User: The target is a cupin domain-containing protein from an unclassified Streptomyces, and the binder is a nanobody, each numbered sequentially along its chain.

Target: MEAYEHHFEPGRGERGWFEHPGEDFLYVLEGEILLEVEGEEPLALRAGQSAHHRGEVPHRCRLGGPDGARTLLVIAGS

Starting nanobody: QVQLQESGGGLVQAGGSLRLSCAKSGRSVRIYAMGWFRQAPGKEREFVAAISARGLITNYADSVKGRFTILRDKGMNTAYLQMNSLEPEDTAVYYCAATSAPRWSRDKFNFWGQGTQVTVSS

The two are predicted to dock like this:
């Protein structure tokens, strides 16, 4: 089980897609995030909200609002 | 228009399980997510769970994590809420909901069912 804190700042370019083994639990610590998973419409998540998705499907996060954001990502299994 | 019809509600003992079903019918409108909300007497309606159109993203309210599972079938016509380890606090009218919003969130559900009563006795 791995856990990561990520920081997102306004004005940064888009990142590439990620994929990896396991299940992802994404929790928004601060701000608003758009969770993009290939094949789905983006999900907007605000502070205190979370989502689950498989790591093997290409995914990424980007800012959903005008301010910065922070997330906790927990990767389990594979 | 999109029509949503819930079923599967009823009376159950604490610690028990129920599965709610929601059937979507009506004109073809692109639905990006389906979900469940609930409303107890005297309280505001609250988000319970949602699942994306292809089932690749799920999210849950903190109060139901680990106990409830949202599922869907392949046709995107039916969503299910498997409710386990039910507690009296889960007593509410449960509403199926769907959204056609291309950037969706738990705040942007715009199609609603009529609701089904779930009562959990101690």
């Amino acid at each position: 089980m791995e856990a990561y804190e990520h920081h997102f700042e306004p004005g940064r370019g888009e990142r590439g897609w990620f994929e990896h083994p396991g299940e992802d639990f994404l929790y928004v610590l601060e701000g608003e995030i758009l969770l993009e998973v290939e094949g789905e419409e983006p999900l907007a998540l605000r502070a205190g909200q979370s989502a689950h998705h498989r790591g093997e499907v290409p995914h990424r996060c980007r800012l959903g609002g005008p301010d910065g954001a922070r997330t906790l990502l927990v990767i389990a299994g594979s | 228009q999109v029509q949503l019809q819930e079923s599967g509600g009823g009376l159950v003992q604490a610690g028990g399980s129920l599965r709610l079903s929601c059937a979507k019918s009506g004109r073809s409108v692109r639905i990006y997510a389906m979900g469940w909300f609930r409303q107890a007497p005297g309280k505001e309606r609250e988000f319970v769970a949602a699942i994306s159109a292809r089932g690749l993203i799920t999210n849950y309210a903190d109060s139901v994590k680990g106990r409830f599972t949202i599922l869907r079938d392949k046709g995107m016509n039916t969503a299910y809420l498997q409710m386990n380890s039910l507690e009296p606090e889960d007593t509410a009218v449960y509403y199926c909901a769907a959204t056609s919003a291309p950037r969706w969130s738990r705040d942007k559900f715009n199609f609603w069912g009529q609701g089904t009563q779930v009562t959990v006795s101690s």

Model: The structures and verdicts here all come from computed predictions of the interface, not from measured affinities.

User: What happens with G55E and L56F in the nanobody's CDR2?

Model: The pair is predicted to be severely damaging, and no reliable complex emerges. In the starting design, both residues hydrogen-bond through the backbone to target E40, and L56 also rests against target V37, E40 and V57. A glutamate might be repelled by E40, and a phenylalanine might crowd the leucine's site, but their effects cannot be separated.

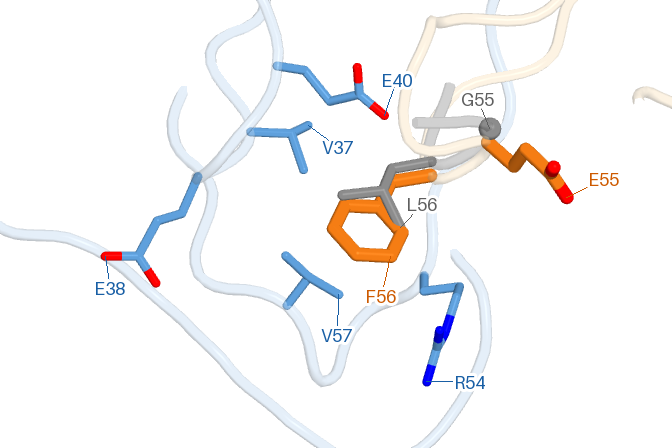
G55E and L56F near target V37, E40 and V57, with old side chains in gray, new ones in orange and target residues in blue. Only one of the repeated predictions is pictured each time, with dashes for its possible hydrogen bonds; the text follows the consensus of the predictions, so the two can differ.

User: And G55F by itself?

Model: It too is computed to be highly unfavorable, with no trustworthy binding mode. Both a charged and an aromatic replacement have now fared badly, which suggests that the loop needs glycine's small size or backbone freedom to reach target E40. The starting sequence remains the working design.

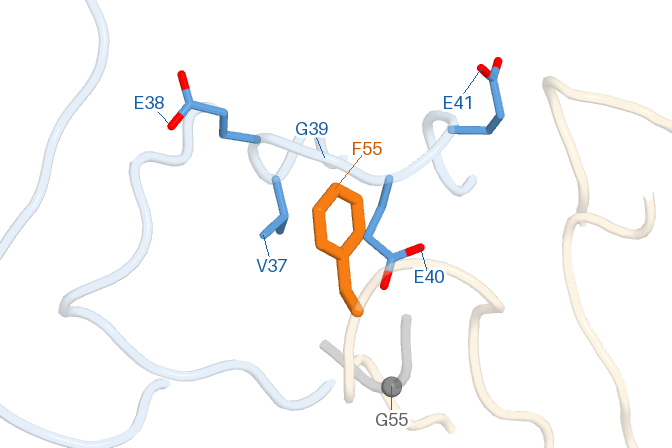
G55F laid onto the earlier design's pose, beside target residues V37 through E41.

User: What about P102R in CDR3?

Model: This mutation is predicted to be advantageous. The proline only grazes target E41 and P42, whereas the arginine lies against E41 and forms a salt bridge with it. A long, positive side chain plausibly suits this acidic loop. R102 enters the working design.

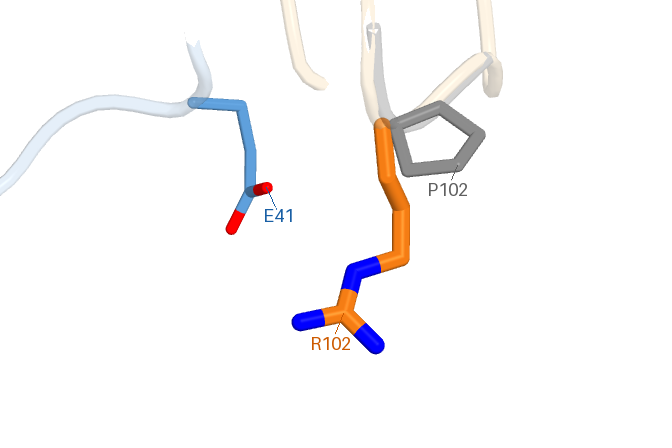
P102R beside target E41.

User: How does A53S in CDR2 compare?

Model: It is predicted to be tolerated, with essentially no change. The serine keeps alanine's backbone hydrogen bond to target E40 and adds another hydrogen bond to the same residue. E40 already has several partners, so one more may be worth little. The working design keeps A53.

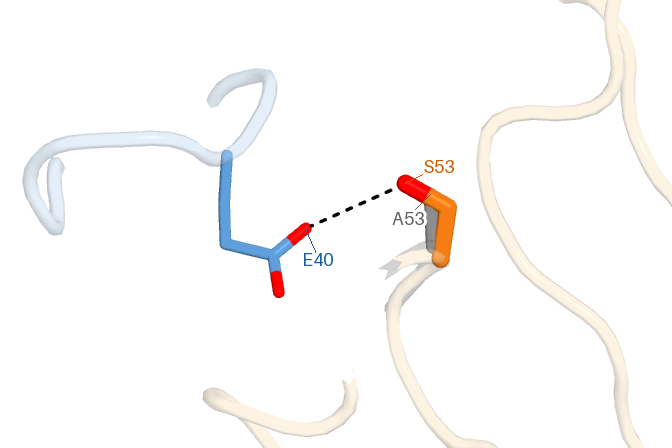
A53S beside target E40.

User: Suppose CDR2 takes R54A and L56G.

Model: That variant is computed to be strongly unfavorable and has no dependable placement on the target. Binder R54 normally lies against target G39 and E40, while L56 covers V37, E40 and V57, and both make backbone hydrogen bonds to E40. Trimming them probably strips away the packing around those bonds, though either loss could dominate.

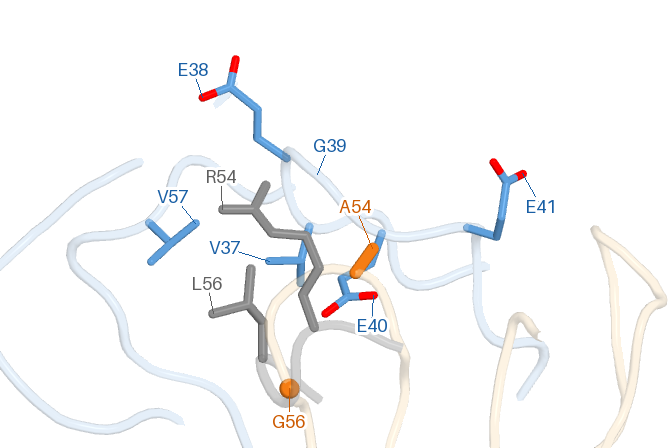
R54A and L56G laid onto the earlier design's pose, near target V37, G39, E40 and V57.

User: What do Y32F in CDR1 and R102L in CDR3 do?

Model: Together they are predicted to be damaging. F32 sits against target E41 just as the tyrosine does, but L102 makes only slight contact with E41 and P42 and cannot form the salt bridge. The missing charge pair is the likelier cause, although Y32F is not tested alone.

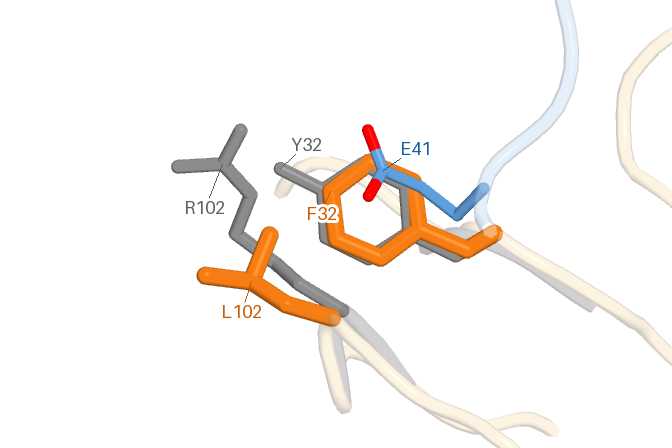
Y32F and R102L beside target E41.

User: And A101S with R102P, both in CDR3?

Model: The result is computed to be unfavorable. Neither alanine nor serine at 101 has a lasting contact with the target. Restoring proline at 102 trades the salt bridge to target E41 for a glancing touch on E41 and P42. This fits the earlier gain from arginine, which stays in the working design.

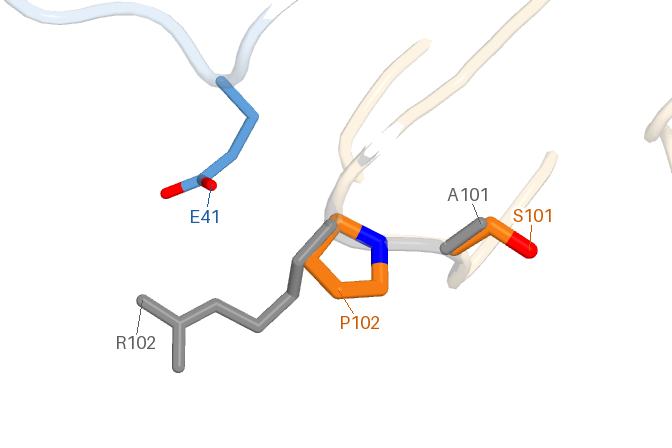
A101S and R102P near target E41.

User: How about Y32K together with S105I in CDR3?

Model: Heavy damage is predicted, and the model cannot settle on a complex. In the working design, Y32 leans on target E41 and S105 on target A44. A lysine might seem a good partner for E41, but the branched isoleucine may be too bulky beside the strand carrying A44. The pair does not reveal which mutation is responsible.

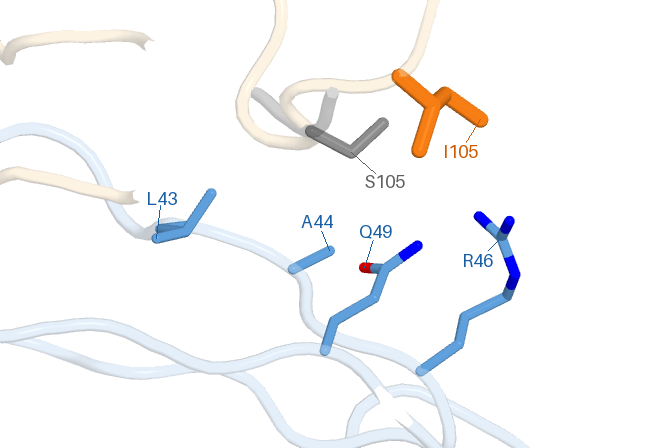
S105I laid onto the earlier design's pose, near target L43, A44, R46 and Q49.

User: What if A53S is combined with L56N?

Model: The combination is predicted to be very damaging, again without a credible complex. Since A53S alone is tolerated, suspicion falls on L56N. Asparagine is close to leucine in size, but its polar amide is probably a poor match for target V37 and V57. Every variant replacing L56 has fared badly, though always with a second mutation present.

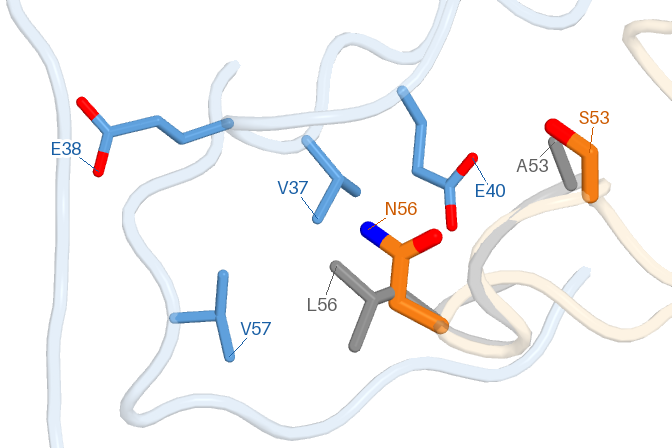
A53S and L56N laid onto the earlier design's pose, near target V37, E40 and V57.

User: What comes of Y32N with R106Y in CDR3?

Model: This pair is computed to be favorable. N32 keeps the contact with target E41. Where R106 touches only target Q49, the tyrosine lies against L43, L45 and Q49 and hydrogen-bonds to the backbone of S50. Elsewhere, binder N59 gains a hydrogen bond to target S50 as framework K65 loses its own, and binder S105 eases away from target A44.

An aromatic ring covering two leucines is a plausible source of the gain, although neither mutation is isolated. Both join R102 in the working design.

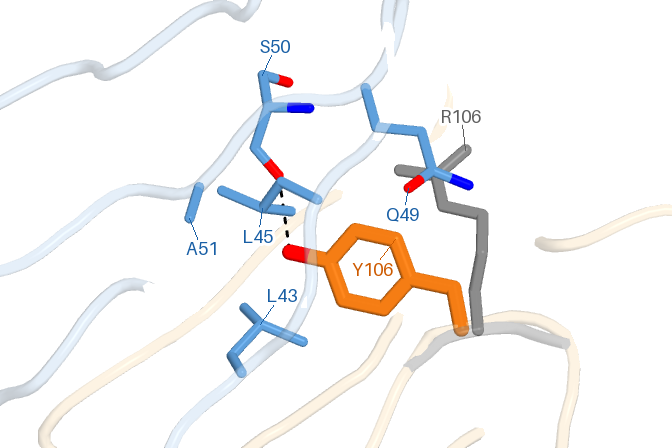
R106Y among target L43, L45, Q49 and S50.

User: Does S52N in CDR2 make a difference?

Model: Yes, it is predicted to be severely damaging, leaving no convincing bound arrangement. S52 both touches target E40 and hydrogen-bonds to it. Asparagine can also donate hydrogen bonds, so the likely problem is its greater size or different geometry where the loop closes around E40.

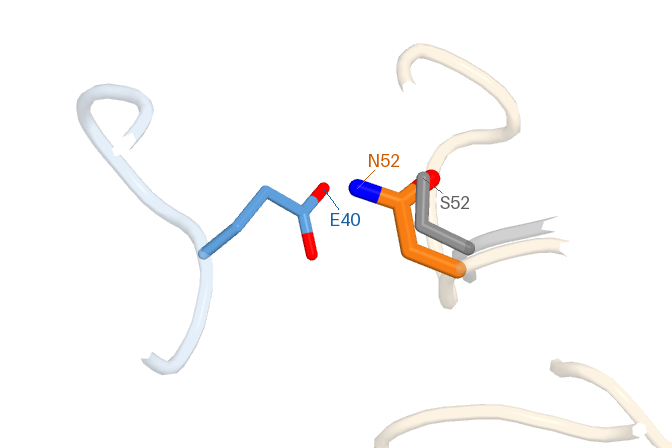
S52N beside target E40.

User: What about I57Y and T58L in the same loop?

Model: They are computed to be highly unfavorable, and the binder's position becomes uncertain. I57 nestles among target L35, V37, E40 and L43, while T58 pairs backbone to backbone with target H52. Tyrosine may overfill that largely hydrophobic site, and leucine favors strand geometry less than threonine does. Either could contribute.

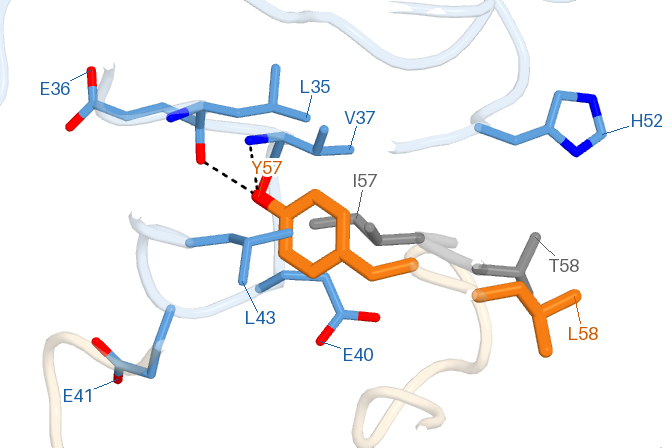
I57Y and T58L near target L35, V37, E40, L43 and H52.

User: How do N59L in CDR2 and S105G in CDR3 fare?

Model: The variant is predicted to be advantageous. N59 hydrogen-bonds to target S50, including its backbone, and leucine gives that up to settle against target L43 and A51. G105, like the serine, only brushes target L43 and A44, and binder Y106 loses its contact with L43.

Nonpolar packing at 59 may be worth more than the hydrogen bonds, though glycine could also help by relaxing CDR3. Both mutations pass into the working design.

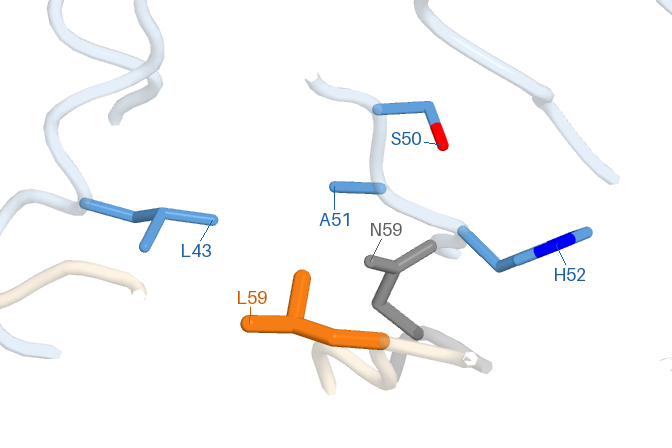
N59L near target L43, S50, A51 and H52.

User: What is the effect of W104N in CDR3?

Model: It is computed to be strongly unfavorable. W104 lies across target E41 and L43, hydrogen-bonds to the backbone of E41, and pairs its own backbone with P42 and A44. Asparagine retains only faint contacts with target L34, P42 and A44.

The rest of the interface shifts too. Binder L56 leaves target V57, and binder R103 and Y106 lose their hydrogen bonds to the backbones of target G64 and S50. New contacts, from binder L59, Y60 and K65 to target L45, S50 and F25 respectively, do not compensate. The tryptophan appears to anchor CDR3.

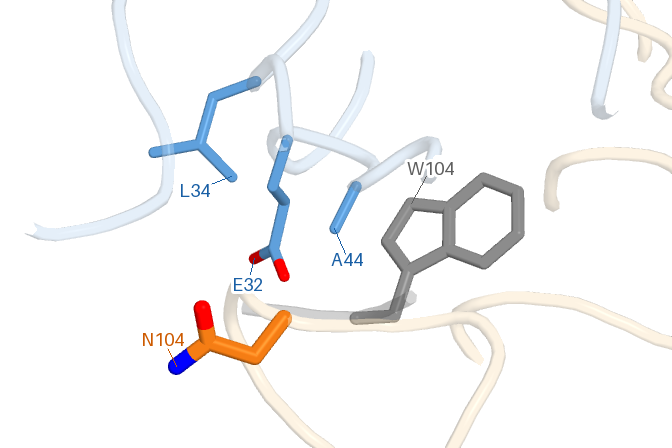
W104N near target E32, L34 and A44, with the old binder laid onto the new pose.

User: And S52R with R102K?

Model: A large, damaging effect is predicted, with no reliable complex. R102 by now only skims target E41 and P42 in the working design, and lysine preserves its charge. S52R is therefore the stronger suspect, as it removes the serine's hydrogen bond to target E40. As with S52N, a larger side chain may not fit, even one that complements the glutamate's charge.

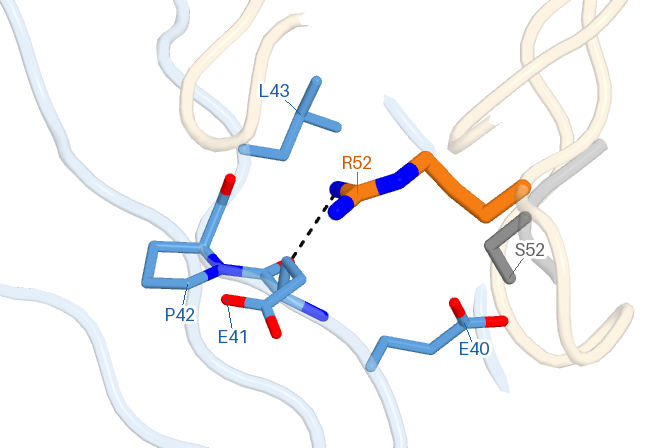
S52R near target E40, E41, P42 and L43.

User: What happens with R54S and I57F?

Model: This pair is computed to be very unfavorable, and no well-defined complex forms. Serine would offer less cover for target G39 and E40 than binder R54 does, and phenylalanine would have to fit I57's site among target L35, V37, E40 and L43. Both echo earlier losses involving a shortened 54 or an aromatic 57, but neither position is tested alone.

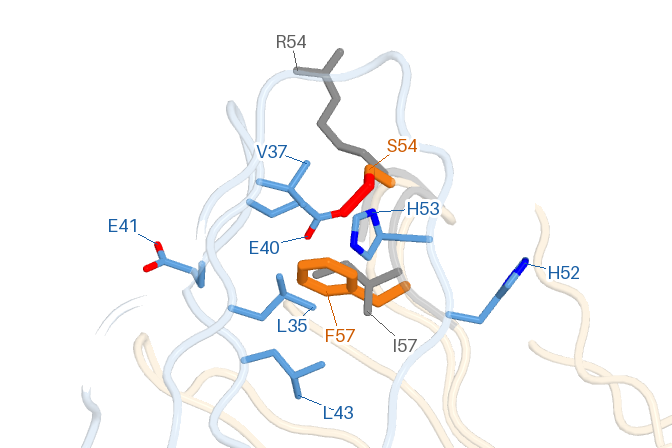
R54S and I57F near target L35, V37, E40 and L43.

User: Which design is best overall?

Model: The working design with Y32N, N59L, P102R, S105G and R106Y. It is predicted to be far better than the start, and its interface is modelled with confidence.

Its sequence is: QVQLQESGGGLVQAGGSLRLSCAKSGRSVRINAMGWFRQAPGKEREFVAAISARGLITLYADSVKGRFTILRDKGMNTAYLQMNSLEPEDTAVYYCAATSARRWGYDKFNFWGQGTQVTVSS

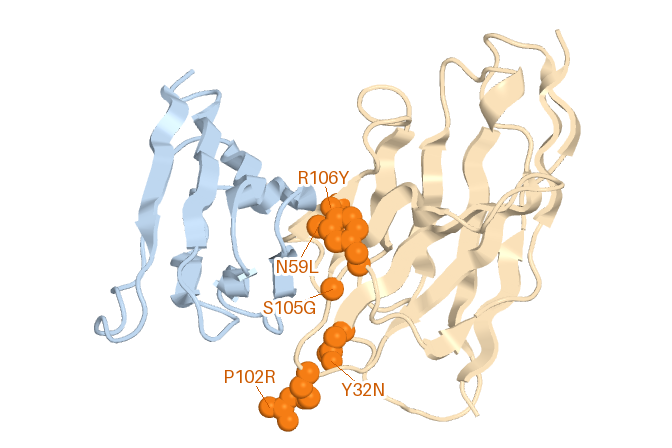
The whole final complex, with the target in pale blue, the binder in pale orange and side chains that differ from the start as orange spheres.

User: So what does this target want from a binder?

Model: The predictions favor a CDR2 that wraps closely around target E40, with a small hydroxyl at 52, glycine at 55 and backbone hydrogen bonds from 53 through 56. Binder R54 covers the loop, aliphatic L56 and I57 meet the hydrophobic patch around target V37, and T58 pairs with the backbone of target H52. Leucine at 59, against target L43 and A51, is part of a favorable pair.

In CDR3, they favor tryptophan at 104 along target residues 41 to 44 and, on evidence from paired mutations, a tiny residue at 105 and tyrosine at 106 over target L45 and Q49. Binder R103 and D107 form salt bridges with target E32 and R46, though neither is varied. Arginine at 102 helps when introduced, but its bridge to target E41 does not persist. Position 32 keeps its E41 contact as tyrosine, phenylalanine or asparagine.

The clearest things to avoid are larger side chains at 52 or 55 and loss of the tryptophan. Paired mutations also warn against shortening 54, replacing L56, placing an aromatic at 57 or adding bulk at 105.